This site asks a binder to satisfy several kinds of chemistry at once: loops rich in acidic side chains, backbone groups looking for hydrogen bonds, and aromatic rings that need covering. The target is a DUF177 domain-containing protein from an Acholeplasmataceae bacterium, and a 68-residue minibinder meets it mainly with two helices and the loop between them. All structures and outcomes here come from prediction and may not reflect real binding.

Target sequence: MKWTLFELEKLNQIDETIHHYEVPDGYDDLLSITNIKVTGNVNTLPEGFEFILTVKADLLMACAYSAREVHVPLSFEMDLLFGNNEDADYELTNPLELDEIILGNILVEKPFRVIHPEEKNRKFEVEKEPHPAFAELADLVKEE

Starting binder: SAERYARKLREFEEAFERQRASYLEEVRRASGGERARLRARFLARLDEAFEQEPQLASERPYFRRRVQ

Predicted structure:
Amino acid sequence: MKWTLFELEKLNQIDETIHHYEVPDGYDDLLSITNIKVTGNVNTLPEGFEFILTVKADLLMACAYSAREVHVPLSFEMDLLFGNNEDADYELTNPLELDEIILGNILVEKPFRVIHPEEKNRKFEVEKEPHPAFAELADLVKEE
Amino acid sequence: SAERYARKLREFEEAFERQRASYLEEVRRASGGERARLRARFLARLDEAFEQEPQLASERPYFRRRVQ
């Protein structure tokens, strides 16, 4: 996702697919980031460029409780202003590159944790020790 | 039990700190309105995480203060 400023002046639309990004160190529960689709418009402004983007990505994450793999589709929008003024979101460079910004936004937009659907409904009751009050109630019910 | 609560809280905090590190790195790259957008999105993710862990709900104000 890289253009010279000359290329950007001629560009009106973005429709790009990135096959994968490498997962940064420290994300033990994020297994892959693939099929990143970036679509949208590029607007030329007097002092820069505006990118109005929709980003879709496929995440593979490990369940917080069982480490089972969970597919997590992401979709989010970005409105990014590149320029050399105080109103800009990012400094305008030549060439302009989006990959670090896209990856950074994916890492902010992903869920903190995922739980595999099969884990949400079953294991907490079997593995929990009864609270004292609950254990006493359970005993009373059985005796009746 | 208190042990199970402490373990869940520790694991939640570890996930929070990892994602907070990415959030802060992106905020460092950005300026102006994009920083506010990033903060709003990160807070939304944090709130969703607490919705998945309602037993930790009393900890939400502490974590929300730490986002900044």

Each variant is compared with the parent sequence, the best design up to that point.

## Position 45

Binder arginine 45 to valine replaces a side chain that lies against the target's Phe112 and forms a salt bridge with its Glu109. Versus the parent sequence, the variant is predicted to bind far worse. No reliable pose emerges, probably because valine has neither the reach nor the charge for those contacts.

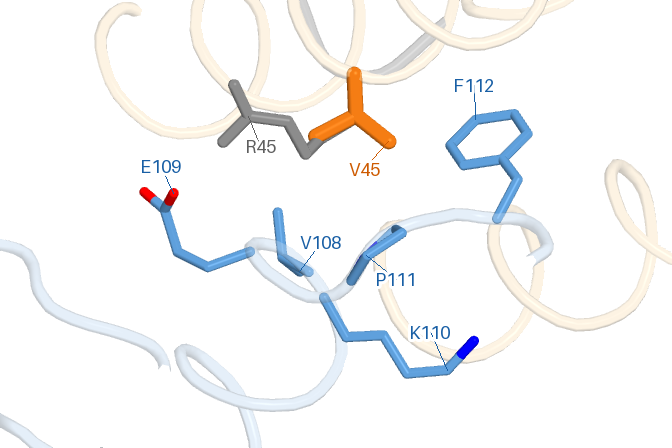
Arginine 45 to valine, laid onto the parent's pose near target Glu109 and Phe112, with the old side chain gray, the new one orange and target residues blue. Dashes in these pictures mark polar contacts in a single prediction; the text goes by what most predictions agree on, which may be fewer bonds.

## Positions 15 and 26

Alanine 15 to glutamine comes with glutamate 26 to valine. The alanine touches target Phe112 and Arg113; the glutamate hydrogen-bonds to target Tyr90 and covers Gly104. In this variant, modelled binding is about as strong as before. Gln15 hydrogen-bonds to target Asp29 and the Phe112 backbone, and Val26 meets target Val108, perhaps offsetting the lost Tyr90 bond and binder Arg18's lost salt bridge.

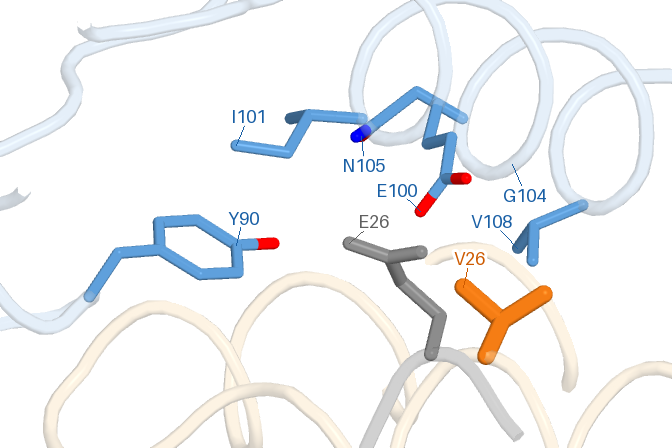
Glutamate 26 to valine, with target Tyr90, Gly104 and Val108.

## Positions 26 and 38

Glutamate 26 to glutamine, at that same Tyr90 contact, accompanies leucine 38 to lysine, where the leucine grazes target Asn105 and Val108. All told, the variant is expected to bind much more weakly. Both new residues hydrogen-bond to target Asn105, while contacts with its Tyr90 are lost. Confining lysine's charge beside a valine may be costly, but the substitutions cannot be separated.

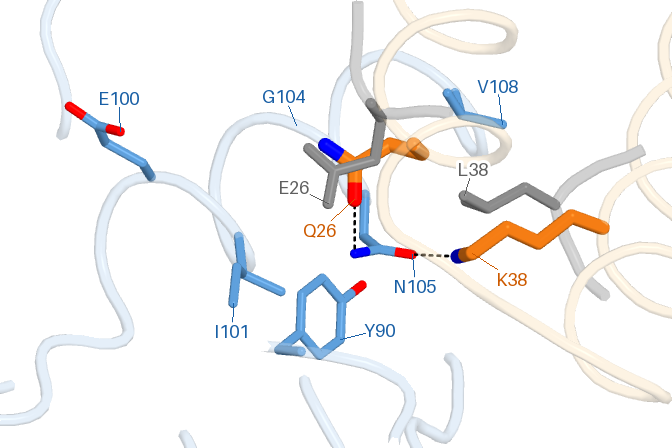
Glutamate 26 to glutamine and leucine 38 to lysine, with target Tyr90, Asn105 and Val108.

## Position 19

Glutamine 19 to alanine removes an amide that hydrogen-bonds to the target backbone at Leu107, Val108 and Lys110, on a side chain that also touches Phe112. Against the parent sequence, predicted binding is far worse, and no pose is convincing. A methyl group cannot make those bonds, which this parent seems to depend on.

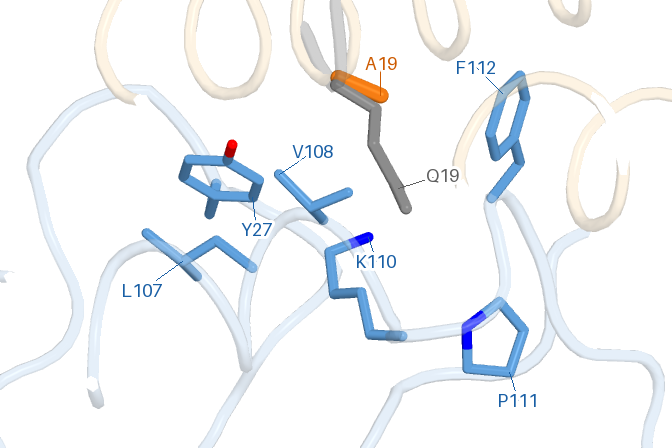
Glutamine 19 to alanine, laid onto the parent's pose near target Leu107, Val108 and Lys110.

## Position 19 again

Glutamine 19 to tyrosine puts a ring in place of the same backbone-bonding amide. Here the computed association is much weaker than the parent's. Tyr19 contacts target Tyr27 and Phe112 and hydrogen-bonds to Asp29 and Lys110, but the backbone bonds disappear, as does binder Arg45's salt bridge. The new contacts apparently fail to compensate.

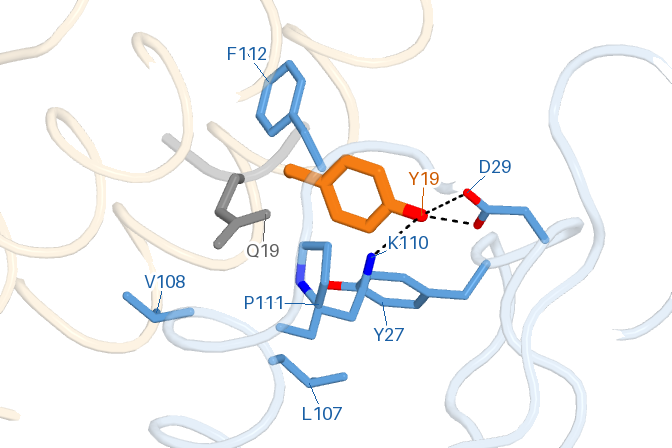
Glutamine 19 to tyrosine, with target Tyr27, Asp29, Lys110 and Phe112.

## Positions 42 and 53

Phenylalanine 42 to alanine removes a ring resting on target Phe112, while glutamate 53 to glutamine neutralizes a partner of target Tyr65 and Arg113. Overall, the variant is predicted to bind far more weakly and has no dependable pose. Lost aromatic packing, the lost salt bridge with Arg113, or both could be responsible.

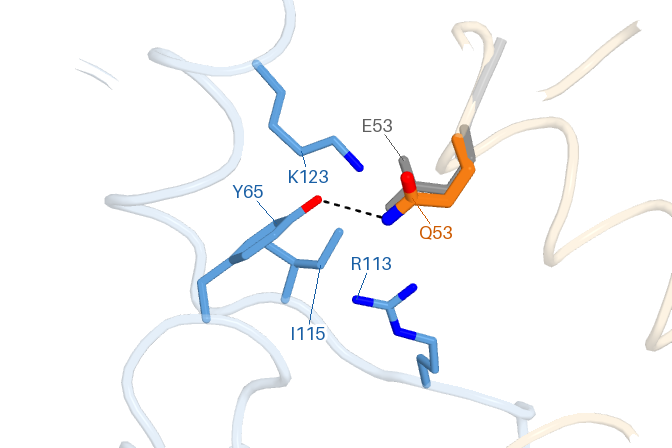
Glutamate 53 to glutamine, with target Tyr65 and Arg113.

## Positions 14 and 55

Glutamate 14 to arginine and glutamine 55 to glutamate alter residues with no steady target contact. Versus the parent sequence, the pair is predicted to bind better, and both are carried forward. Neither new side chain engages the target, but the pose shifts, bringing binder Arg18 against target Gly26 and binder Arg41 to target Asn105. The effect is presumably indirect.

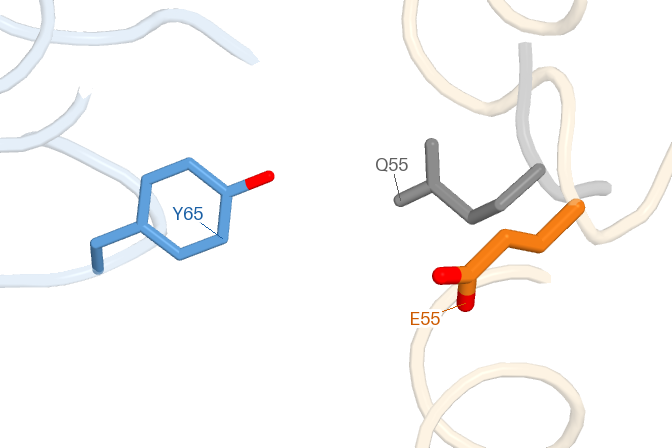
Glutamine 55 to glutamate, with target Tyr65.

## Positions 1 and 29

Serine 1 to methionine, away from the interface, joins arginine 29 to lysine. The arginine leans on target Tyr90 and pairs with Glu100. In this variant, expected binding is about as strong as the parent's, which stays. The pose shifts, and Lys29 keeps the salt bridge without the packing, suggesting that charge suffices here.

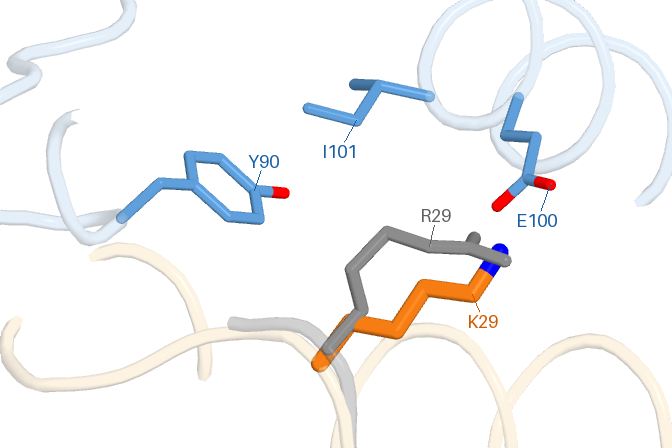
Arginine 29 to lysine, with target Tyr90 and Glu100.

## Positions 34 and 58

Glutamate 34 to glutamine comes with serine 58 to glycine. The serine has no steady contact; the glutamate touches target Tyr90 and makes a backbone hydrogen bond with Asp89, whose negative charge sits close to its own. All told, modelled binding is stronger, and both substitutions are kept. Gln34 retains those contacts and adds a hydrogen bond to target Tyr90. Relief of repulsion is plausible, although Gly58 may contribute.

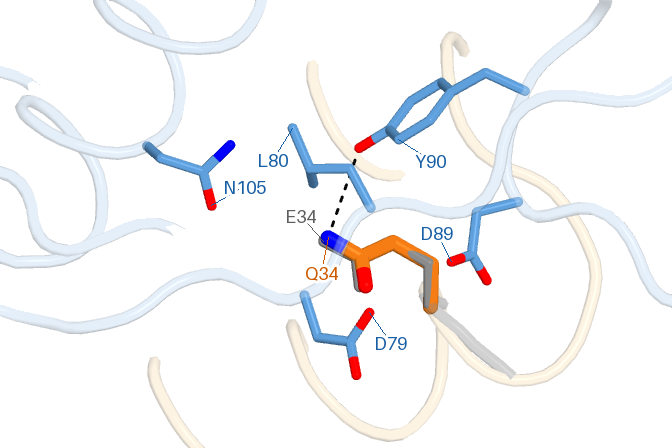
Glutamate 34 to glutamine, with target Asp89 and Tyr90.

## Positions 38 and 45

Leucine 38 to isoleucine, at a glancing contact with target Asn105, accompanies arginine 45 to tyrosine, beside target Glu109 and Phe112. Relative to the parent sequence, predicted binding is far worse, with no trustworthy pose. Tyrosine, like valine, cannot form the salt bridge, though the branched isoleucine may share the blame.

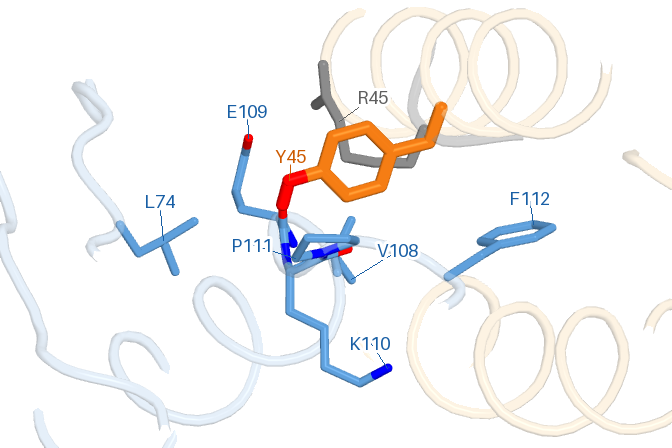
Arginine 45 to tyrosine, with target Glu109 and Phe112.

## Position 46

Leucine 46 to valine shortens a side chain resting on target Phe112. In this variant, computed binding is about as strong as before, and the parent stays. Valine still reaches the ring, so a smaller hydrophobe seems sufficient.

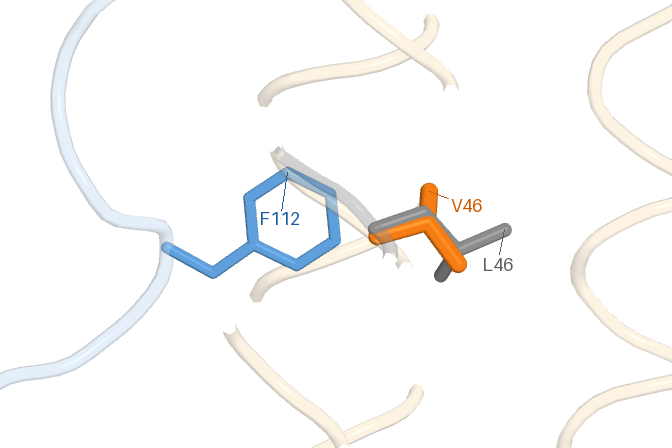
Leucine 46 to valine, with target Phe112.

## Positions 18 and 30

Arginine 18 to valine comes with alanine 30 to isoleucine. The arginine touches target Gly26, makes a backbone hydrogen bond with Tyr27 and pairs with Asp29; the alanine sits on target Tyr90. On balance, the variant is predicted to bind more weakly. Val18 keeps only the packing, while Ile30 adds contact with target Asp89 and binder Gln34 loses Tyr90. Lost charge pairing or crowding in the loop could explain it.

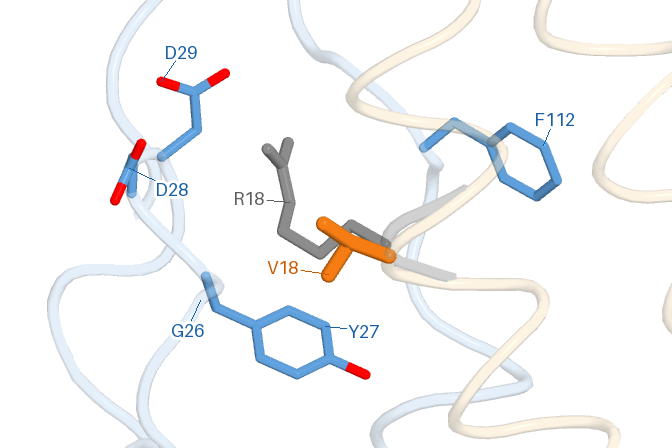
Arginine 18 to valine, with target Gly26, Tyr27 and Asp29.

## Position 33

Glycine 33 to alanine adds a methyl group where the binder only brushes target Asp89. Versus the parent sequence, it is expected to bind about equally well, and is not kept. The contact remains marginal.

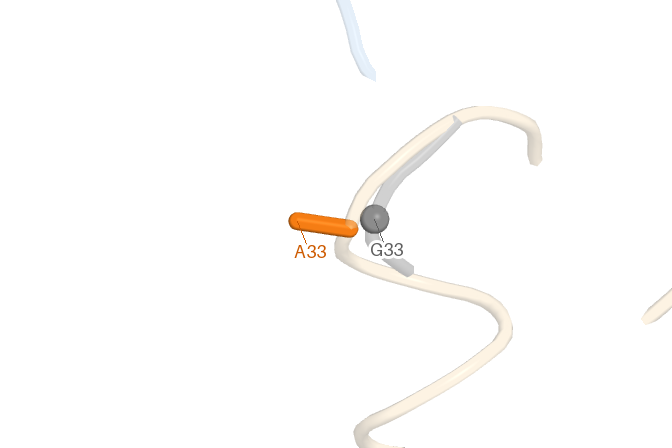
Glycine 33 to alanine, with no target residue near enough to draw.

## Position 31

Serine 31 to arginine changes a loop residue whose backbone hydrogen-bonds to that of target Asp89. In this variant, predicted binding is stronger, and it becomes the parent sequence. Arg31 keeps that bond, lies against target Ala88 and Glu91, and hydrogen-bonds to the backbone of Gly83, Asn85 and Tyr90. A long, positive side chain rich in donors likely suits this acidic loop and its carbonyls.

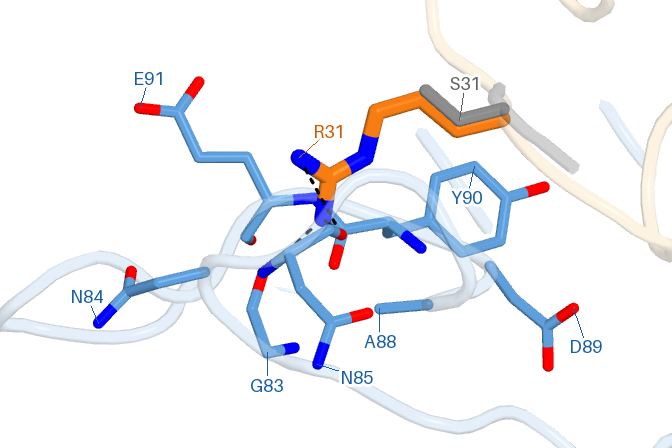
Serine 31 to arginine, with target Gly83, Asn85, Ala88, Asp89, Tyr90 and Glu91.

## Positions 20 and 37

Arginine 20 to histidine, which involves no steady contact, joins arginine 37 to lysine, at a salt bridge with target Asp89. All told, modelled binding is little different, and the parent stays. Lys37 loses the bridge and merely skims target Asp79, so that pairing appears dispensable.

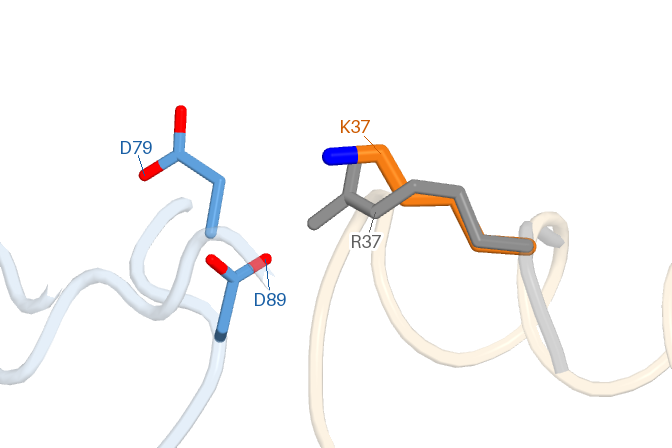
Arginine 37 to lysine, with target Asp79 and Asp89.

## Positions 18 and 38

Arginine 18 to lysine alters the partner of target Tyr27 and Asp29, and leucine 38 to phenylalanine enlarges a residue now touching target Val108. Against the parent sequence, predicted binding is far worse. Lys18 keeps its packing but loses both polar contacts despite its charge. Phe38 meets target Asn105 and Val108, and binder Glu26 loses target Tyr90, perhaps through crowding. Either substitution could be responsible.

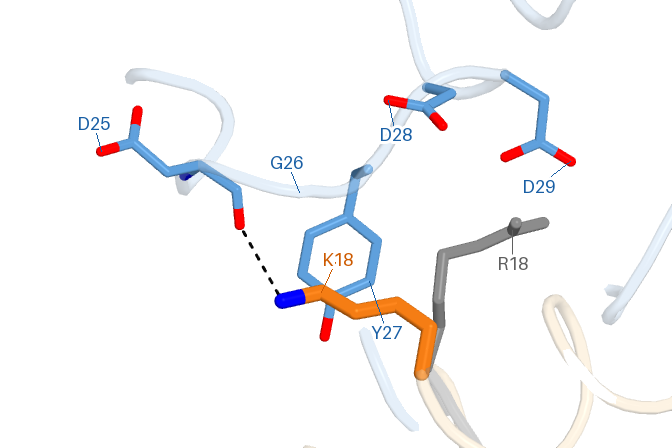
Arginine 18 to lysine, with target Gly26, Tyr27 and Asp29.

## Positions 15 and 18

Alanine 15 to glutamate, next to target Arg113, accompanies arginine 18 to phenylalanine, at the salt bridge with target Asp29. In this variant, computed binding is weaker than the parent's. Phe18 only packs against target Gly26 and Tyr27, Glu15 approaches Asp29, and binder Gln19 loses its backbone bonds. The aspartate now faces a like charge instead of a partner, which is probably unfavorable.

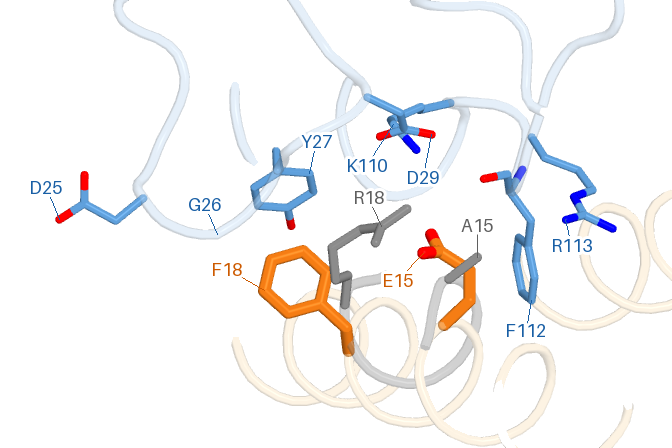
Alanine 15 to glutamate and arginine 18 to phenylalanine, with target Tyr27, Asp29 and Arg113.

## Positions 19 and 30

Glutamine 19 to alanine returns, removing bonds to the target backbone at Leu107 and Lys110, this time with alanine 30 to serine, against target Tyr90. Overall, the variant is predicted to bind about the same, and the parent stays. Ala19 touches only target Phe112, and Ser30 still meets Tyr90. The contacts do not explain the contrast with the earlier alanine variant; the intervening substitutions, or Ser30, may make the glutamine less necessary.

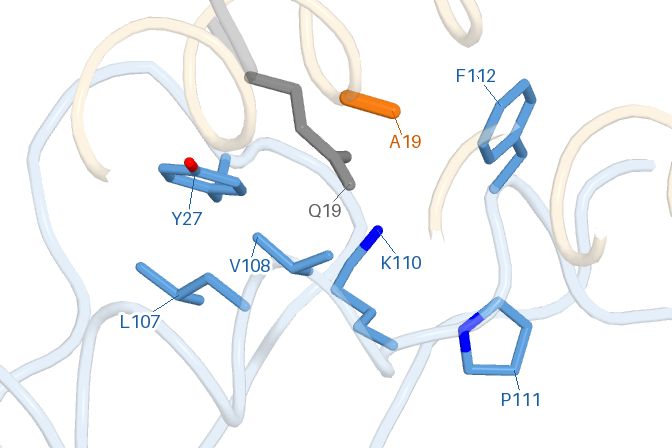
Glutamine 19 to alanine, with target Leu107, Lys110 and Phe112.

## The resulting design

The best design carries glutamate 14 to arginine, serine 31 to arginine, glutamate 34 to glutamine, glutamine 55 to glutamate and serine 58 to glycine. It is predicted to bind far better than the starting binder, with a confidently modelled interface.

Final binder: SAERYARKLREFERAFERQRASYLEEVRRARGGQRARLRARFLARLDEAFEQEPELAGERPYFRRRVQ

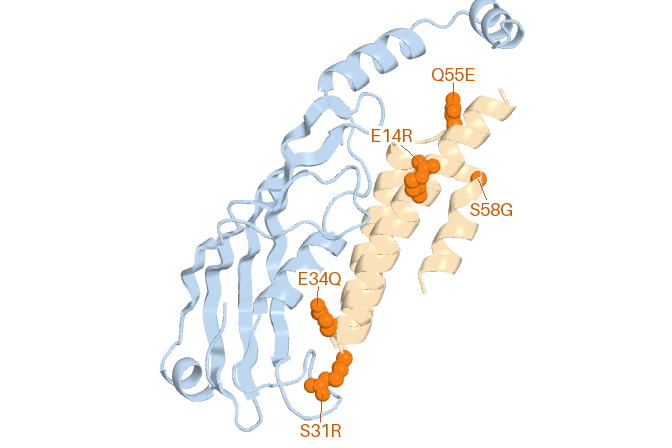
The final complex, with the target pale blue, the binder pale orange and side chains that differ from the start as orange spheres.

The predictions favor a binder that surrounds target Phe112 with hydrophobic side chains, here Phe16, Phe42, Leu46 and Ala49, with valine tolerated at 46. They also favor arginines reaching into the target's acidic surfaces: at binder position 45 for Glu109, at 31 for the loop around Asp89 and, judging only from paired substitutions, at 18 for Asp29. Lysine serves at 29. Binder Glu53 complements target Arg113, though it is never tested alone.

Neutral amides seem to suit binder position 34, beside target Asp89, and position 19, facing the target backbone, although the need for Gln19 depends on the surrounding sequence. Leucine remains the safest choice at 38, where every replacement comes in a pair predicted to bind far worse. The predictions argue against acids beside target Asp29 or Asp89, and against trading salt bridges or backbone hydrogen bonds for a bulky ring.